# A nanobody against a phage head-tail adapter protein

The target was a phage head-tail adapter protein from Bacillota, and the starting design was a 124-residue nanobody (VHH).

Target sequence: MAKNNNGKIFVERETFEKNGRTFFSYFIKGVIRGKDVKVAVVPPDKGGYTVLDIVFGNEMSAELILKPYEIKDEATGRVIAGNSYAVQSVDEDGEIYECSVKPYRNSDKALLAMLVKRAA

Starting design: EVQLLESGGGEVQPGGSLRLSCAASGFKFKRYDMSWYRQAPGKQREWVSTIYIGGITEYAESVKGRFTISRDNAKNTLYLQMSSLRAEDTAVYYCARAKYAGSGPDDEEEYDVWGQGTLVTVKP

Folding the sequences together gives this model.
């Protein structure tokens, strides 16, 4: 029986044209309880798009990892804790390619969470 | 010592063909979008074609159907196969490496490494 990816994912790129220019959109693909899933994701900047393009275009394997964060509000002393998702791939030379991603649709947060490998 | 070196230019008759090569060294070639540009005497440099990481290609309208961009990542080499050549294709041809993924064909500033160029002359 097929299993979850245990954090292993693939980056897929789709193309679309707008005003005569080619644009790319990116997806995380994995397996949840034997079913293939595909989640649209957005990185924060050009560096992130470049990482996703490298991972896709060179057919690199990758992992979706969860990076916990805390933000302390200096004015109130409150700690806002959360997690960010990152795509991470390591090439044959040991070079790390990593970027943060968010689900394009808020409704996909749960799917993205199920694709992540639990941090130690 | 990041370098790009074009070769394969020369003289051809109208309707002829040439294949340009661009040898890359000093960087991980397969990690970059690559483009060809050309500059005719007295004109500004113009975009010819781009090959993106993963193999998607784009062409200037003036060369569509006549030119084919390709790459061999194992040999760190970019190619431009030119056919049905016309007098207006006479130019120095340059290969260029994009700084970021998705650099547009109209933004020369998005390219951080350029070759020295190879001359293509289409005889009248």
């Amino acid at each position: 029986m097929a299993k979850n990816n245990n954090g292993k994912i693939f980056v897929e790129r789709e193309t679309f044209e707008k005003n005569g220019r080619t644009f790319f959109s990116y997806f995380i693909k994995g397996v949840i309880r034997g079913k293939d899933v595909k989640v649209a994701v957005v990185p924060p900047d050009k560096g992130g798009y470049t990482v996703l393009d490298i991972v896709f275009g060179n057919e690199m394997s990758a992992e979706l990892i969860l990076k916990p964060y805390e933000i302390k509000d200096e004015a109130t002393g409150r700690v806002i804790a959360g997690n960010s998702y990152a795509v991470q791939s390591v090439d044959e030379d040991g070079e790390i390619y990593e970027c943060s991603v968010k689900p394009y649709r808020n409704s996909d947060k749960a799917l993205l969470a199920m694709l992540v490998k639990r941090a130690a | 010592e990041v370098q790009l070196l074009e070769s394969g230019g020369g003289e051809v008759q109208p309707g002829g063909s040439l294949r340009l090569s661009c040898a890359a060294s000093g960087f991980k070639f397969k990690r970059y979008d690559m483009s060809w540009y050309r500059q005719a005497p007295g004109k500004q440099r113009e975009w010819v074609s781009t090959i993106y990481i993963g193999g998607i290609t784009e062409y200037a309208e003036s060369v569509k159907g006549r030119f084919t961009i390709s790459r061999d990542n194992a040999k760190n080499t970019l190619y431009l196969q030119m056919s049905s050549l016309r007098a207006e294709d006479t130019a120095v041809y340059y290969c260029a490496r994009a700084k970021y993924a998705g650099s547009g064909p109209d933004d020369e500033e998005e390219y951080d490494v350029w070759g020295q160029g190879t001359l293509v002359t289409v005889k009248p």

All structures and changes in binding described here were computed, not measured. Numbering runs sequentially along each chain, without an antibody scheme.

In the starting complex, CDR1 faced an acidic patch. Binder K28 formed salt bridges with target D91, D93 and E95, and binder K30 with target E92. Binder R31 lay against target I54, N58 and Y97 while pairing with D91.

In CDR2, Y52 rested on target F24, I53 sat against a target helix, and E58 hydrogen-bonded to target T22. In CDR3, Y100 and E110 met target K46, A101 lay on target T50 and D53, and P105 touched target R21.

Each variant was built from, and compared with, the best design so far, called the incumbent.

## 1. G54F+A101M

The binder bearing G54F+A101M was predicted to underperform the incumbent. Binder G54 had grazed target R13 and G57, while binder A101 had fitted against target T50 and D53. The variant could not be placed reliably. Crowding by either larger side chain was a plausible cause.

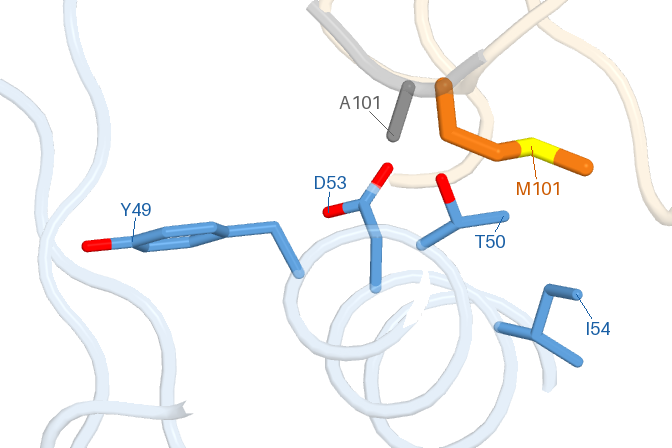
A101M overlaid on the earlier pose, with the old side chain gray, the new one orange, and target Y49, T50, D53 and I54 blue. Throughout, dashed lines are the polar contacts of just the one model drawn; a bond that most other predictions lack is treated as absent in the text.

## 2. G54D+S103R

Against the target, the G54D+S103R form performed worse than the incumbent in prediction. Binder S103 had made no steady contact, and no dependable pose emerged for the new residues. A second setback involving binder G54 suggested that glycine's size or flexibility mattered, although that position was never changed alone.

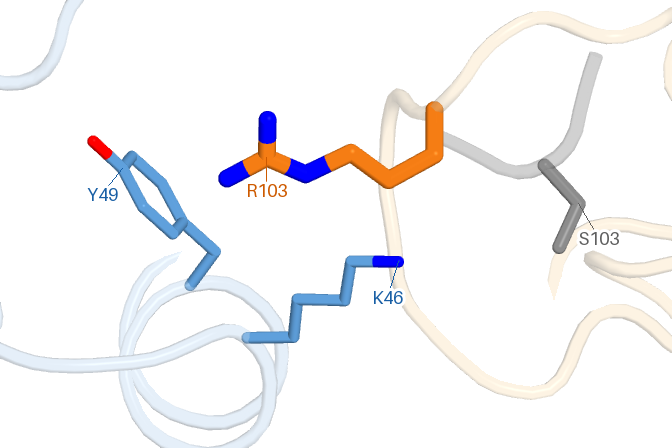
S103R with target K46 and Y49.

## 3. Y52N+S103N

Introducing Y52N+S103N brought a decline in predicted binding. Binder Y52 had packed against target F24, and a small polar amide is a poor substitute for an aromatic ring. That may explain the decline, but the pose was uncertain and S103N could have contributed.

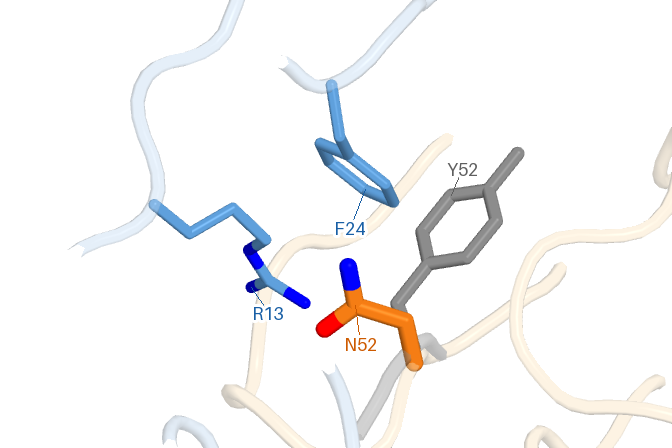
Y52N overlaid on the earlier pose, with target R13 and F24.

## 4. K30N

Given K30N, binding was expected to improve, and this variant became the incumbent. The binder gave up its salt bridge from position 30 to target E92. Instead, N30 packed against target N58 and hydrogen-bonded to it through both backbone and side chain, while binder R31 lost its own hydrogen bond to that residue. A short, closely fitted amide was apparently worth more than a flexible charge pair.

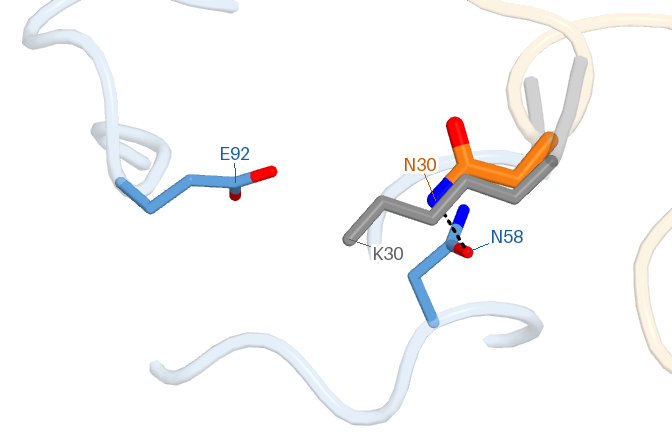
K30N with target N58 and E92.

## 5. R31Y

The R31Y variant was predicted to bind far more avidly than the incumbent, and was carried forward with K30N. Arginine had formed salt bridges with target D91 and E92 and a hydrogen bond with Y97. Tyrosine surrendered these, kept the packing on target I54 and Y97, added N58, and hydrogen-bonded to D91. Binder I56 also gained contact with target T15. A broad ring probably covered this partly nonpolar surface better than a charged chain.

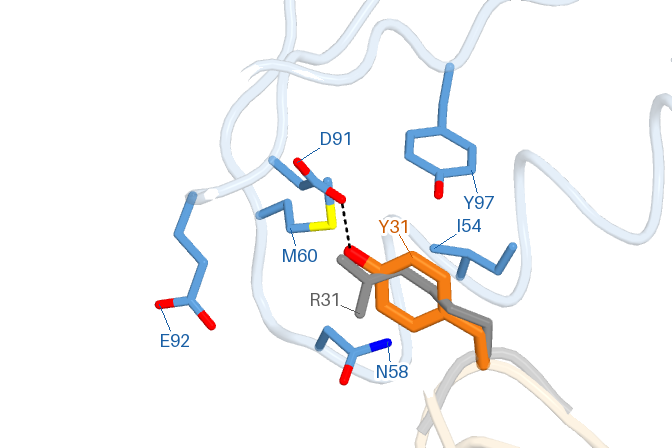
R31Y with target I54, N58, D91, E92 and Y97.

## 6. I53R

Predicted affinity for I53R was compromised. Binder I53 had packed against target D53, I54 and G57, with a backbone hydrogen bond to target R13. Arginine retained most of this and added a salt bridge to target D53, but no longer packed on G57. Binder N30 also lost its backbone bond to target N58. The new charge pair seemingly did not repay the poorer fit.

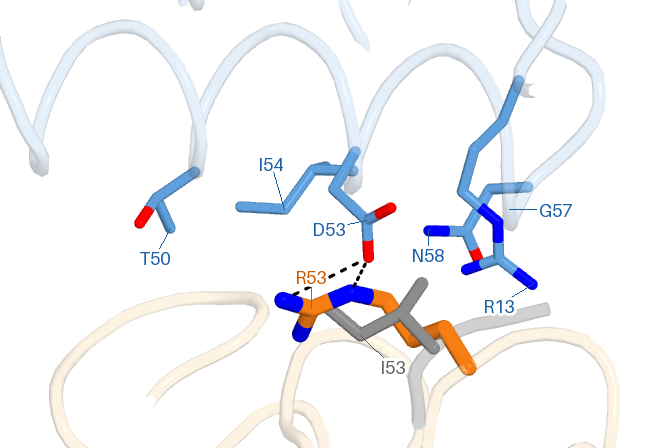
I53R with target R13, D53, I54, G57 and N58.

## 7. Y31K+A101P

The binder bearing Y31K+A101P fell far short of the incumbent in prediction. No reliable pose was found. Lysine removed the ring that had covered target I54, N58 and Y97, while proline, which lacks a backbone NH, may have disrupted the hydrogen bond to target T50. Either could have been costly.

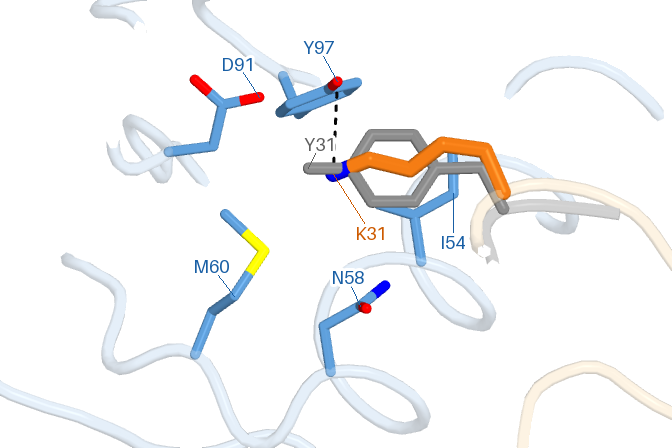
Y31K with target I54, N58, D91 and Y97.

## 8. I53D+E58T

The I53D+E58T form was modelled as performing far worse than the incumbent. Its placement was unresolved, but in the earlier pose the aspartate would have faced target D53, exchanging nonpolar packing for likely repulsion. Shortening binder E58 might also have put target T22 beyond hydrogen-bonding reach.

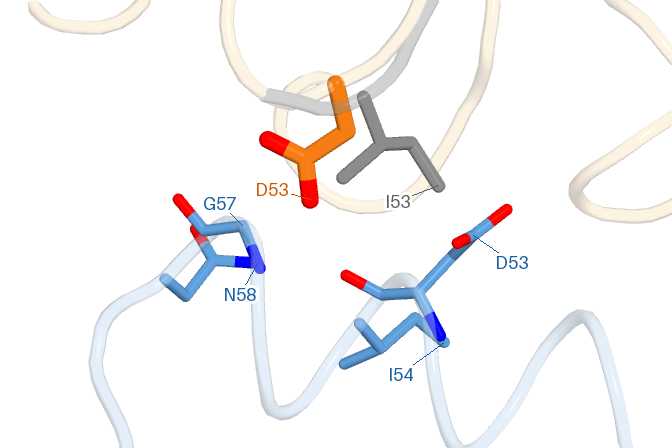
I53D overlaid on the earlier pose, with target D53, I54, G57 and N58.

## 9. Y31V+I53E

Introducing Y31V+I53E produced a steep decline in predicted binding. Without a trustworthy pose, only the old contacts offered clues. Valine was probably too small to replace the ring against target I54, N58 and Y97, and glutamate again risked repulsion from target D53.

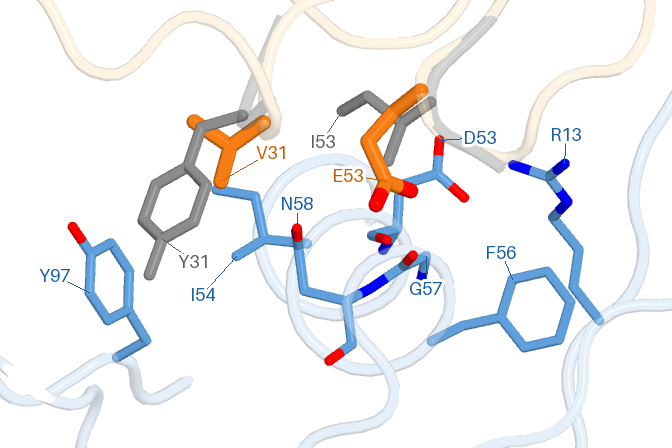
Y31V+I53E overlaid on the earlier pose, with target R13, D53, I54, G57, N58 and Y97.

## 10. K28R+Y31F

Given K28R+Y31F, the expectation was diminished binding. Binder R28 kept the salt bridge to target D91 and gained a hydrogen bond to Y97, but lost the bridges to D93 and E95. Binder F31 preserved the ring packing but had no hydroxyl to bond with target D91. Both mutations removed polar contacts, so this variant alone could not separate their effects.

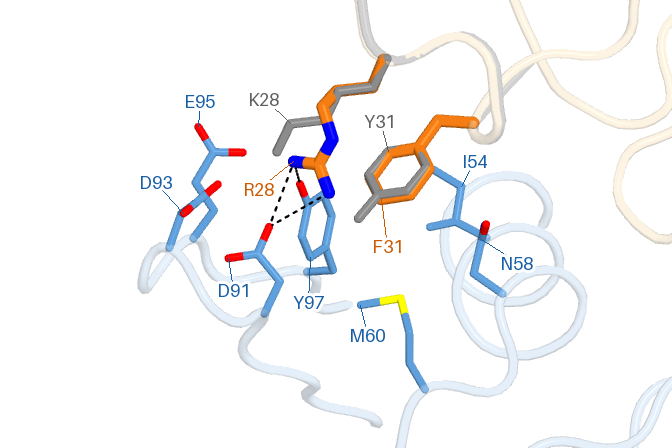
K28R+Y31F with target I54, N58, D91, D93, E95 and Y97.

## 11. Y31F+D106W

The Y31F+D106W variant was predicted to bind more avidly than the incumbent, and both mutations were kept. Binder F31 again lay on target I54, N58 and Y97, suggesting that the hydroxyl was dispensable. Binder D106 had lacked a steady partner and W106 only brushed target R21, although binder G102 gained a backbone hydrogen bond to target D53.

Because variant 10 shared Y31F, the contrast pointed to a cost from K28R, a benefit from D106W, or both. Tryptophan's marginal contact did not itself explain the gain.

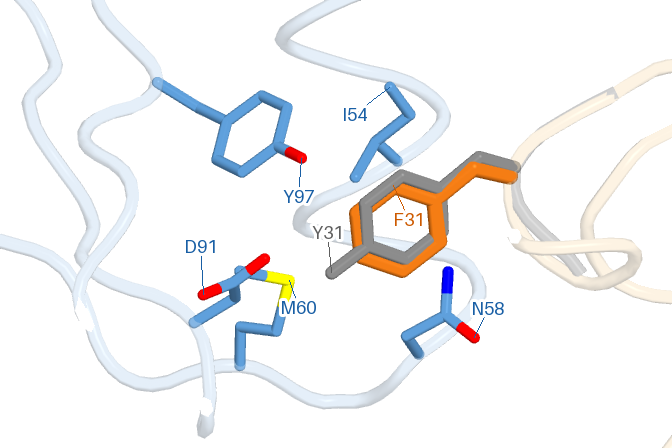
Y31F with target I54, N58, D91 and Y97.

## 12. K28H

Computed affinity for K28H was severely compromised. Lysine had bridged target D91, D93 and E95, whereas the histidine variant could not be positioned with confidence. Being shorter and mostly uncharged at neutral pH, histidine was probably unable to hold this acidic cluster.

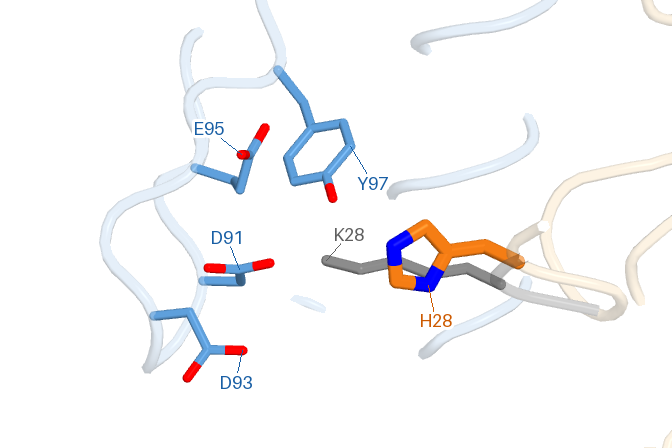
K28H with target D91, D93, E95 and Y97.

## 13. F31R+G104K

The binder bearing F31R+G104K was predicted to underperform the incumbent by a wide margin. Arginine regained its salt bridge to target D91 and hydrogen bond to Y97, but lost the packing on N58. Binder G104 had made a backbone hydrogen bond to target R21, which lysine scarcely reached.

Contacts from binder Y100 to target G47 and from binder G102 to target D53 also disappeared. The result agreed with the preference for a ring in variant 5, though a disturbed CDR3 may have shared the blame.

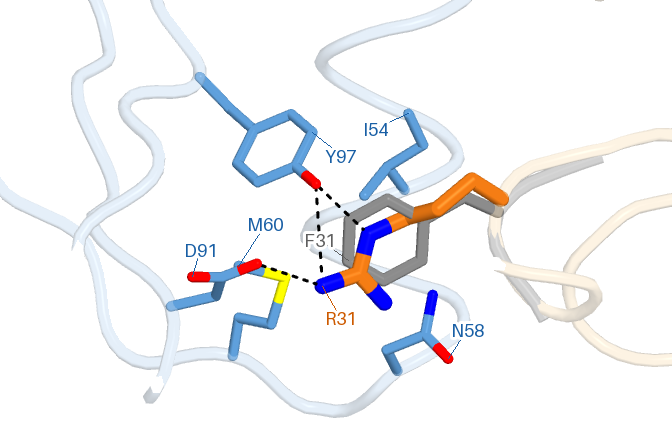
F31R with target I54, N58, D91 and Y97.

## 14. I56G+A101P

Against the target, the I56G+A101P form was computed to perform far worse than the incumbent. Glycine erased the packing of binder I56 on target T15 and F24. Proline rested on target Y49 and T50, without alanine's backbone bond to T50 or its contact with D53.

Binder G55 gained a backbone bond to target R13, but binder K28 lost target E95 and binder G102 lost target D53. These scattered losses could not be assigned to either mutation alone.

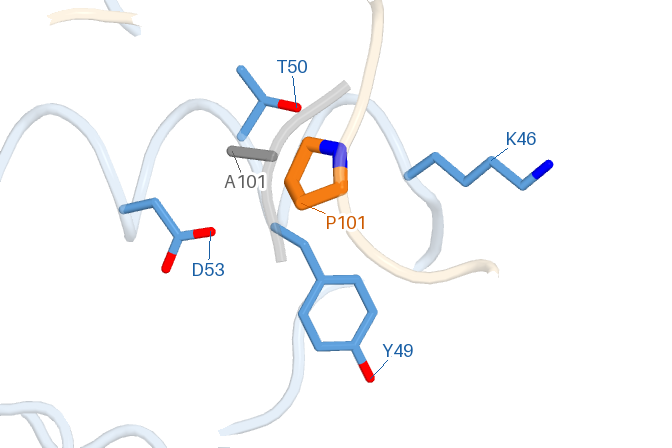
A101P with target K46, Y49, T50 and D53.

## 15. K28H+E58T

Introducing K28H+E58T led to a large drop in predicted binding. The mutations replaced the lysine facing the target's acidic cluster and the glutamate bonded to the backbone of target T22, and no convincing pose remained. K28H alone had already been very damaging, so little could be learned about E58T.

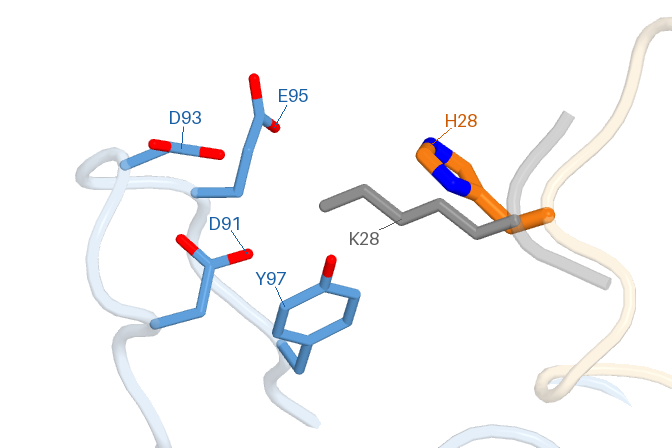
K28H with target D91, D93, E95 and Y97.

## 16. I53Q

Given I53Q, binding was expected to be greatly diminished. Glutamine kept the contacts with target R13 and G57 and hydrogen-bonded to target D53 and N58, but stopped packing on D53 and I54. Binder E58 gained a hydrogen bond to target T22.

Meanwhile, binder K28 lost its bridge to target E95, and binder N30 and I56 lost their packing on target N58 and T15, respectively. As with I53R, added polar contacts apparently could not replace isoleucine's fit.

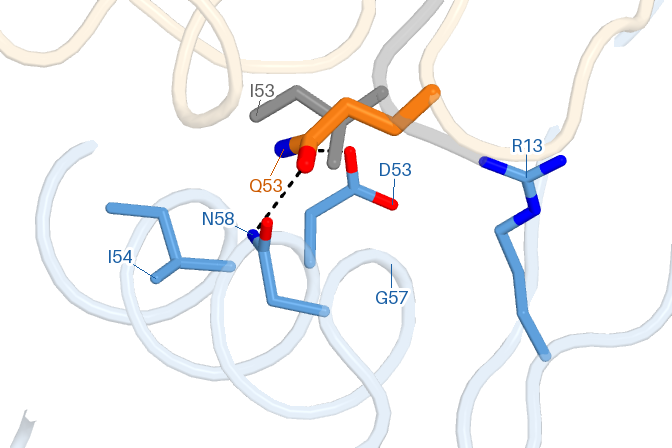
I53Q with target R13, D53, I54, G57 and N58.

## The final design and what the target wants

The best design was variant 11, carrying K30N+R31F+D106W relative to the start. It was predicted to bind far better than the starting design, with a confidently modelled interface.

Final sequence: EVQLLESGGGEVQPGGSLRLSCAASGFKFNFYDMSWYRQAPGKQREWVSTIYIGGITEYAESVKGRFTISRDNAKNTLYLQMSSLRAEDTAVYYCARAKYAGSGPWDEEEYDVWGQGTLVTVKP

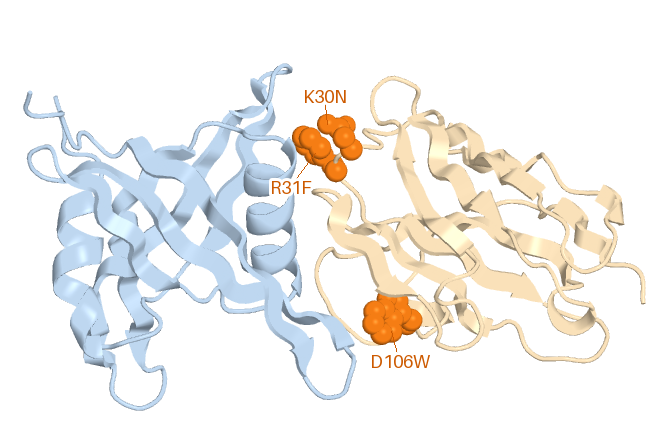
The final complex, with the target pale blue, the binder pale orange and the side chains of K30N+R31F+D106W as orange spheres.

In CDR1, the predictions favored lysine at 28 for target D91, D93 and E95, asparagine at 30 for target N58, and an aromatic ring at 31 over target I54, N58 and Y97. In CDR2, they favored nonpolar isoleucine at 53 against the target helix.

Evidence from paired mutations was less direct. It supported keeping binder Y52 and I56 against target F24, small residues at binder positions 54, 101 and 104, and tryptophan at binder position 106.

The predictions argued against histidine at binder position 28 and polar or charged side chains at 53, and more tentatively against proline at 101. At binder positions 31 and 53, they favored close packing over extra salt bridges or hydrogen bonds.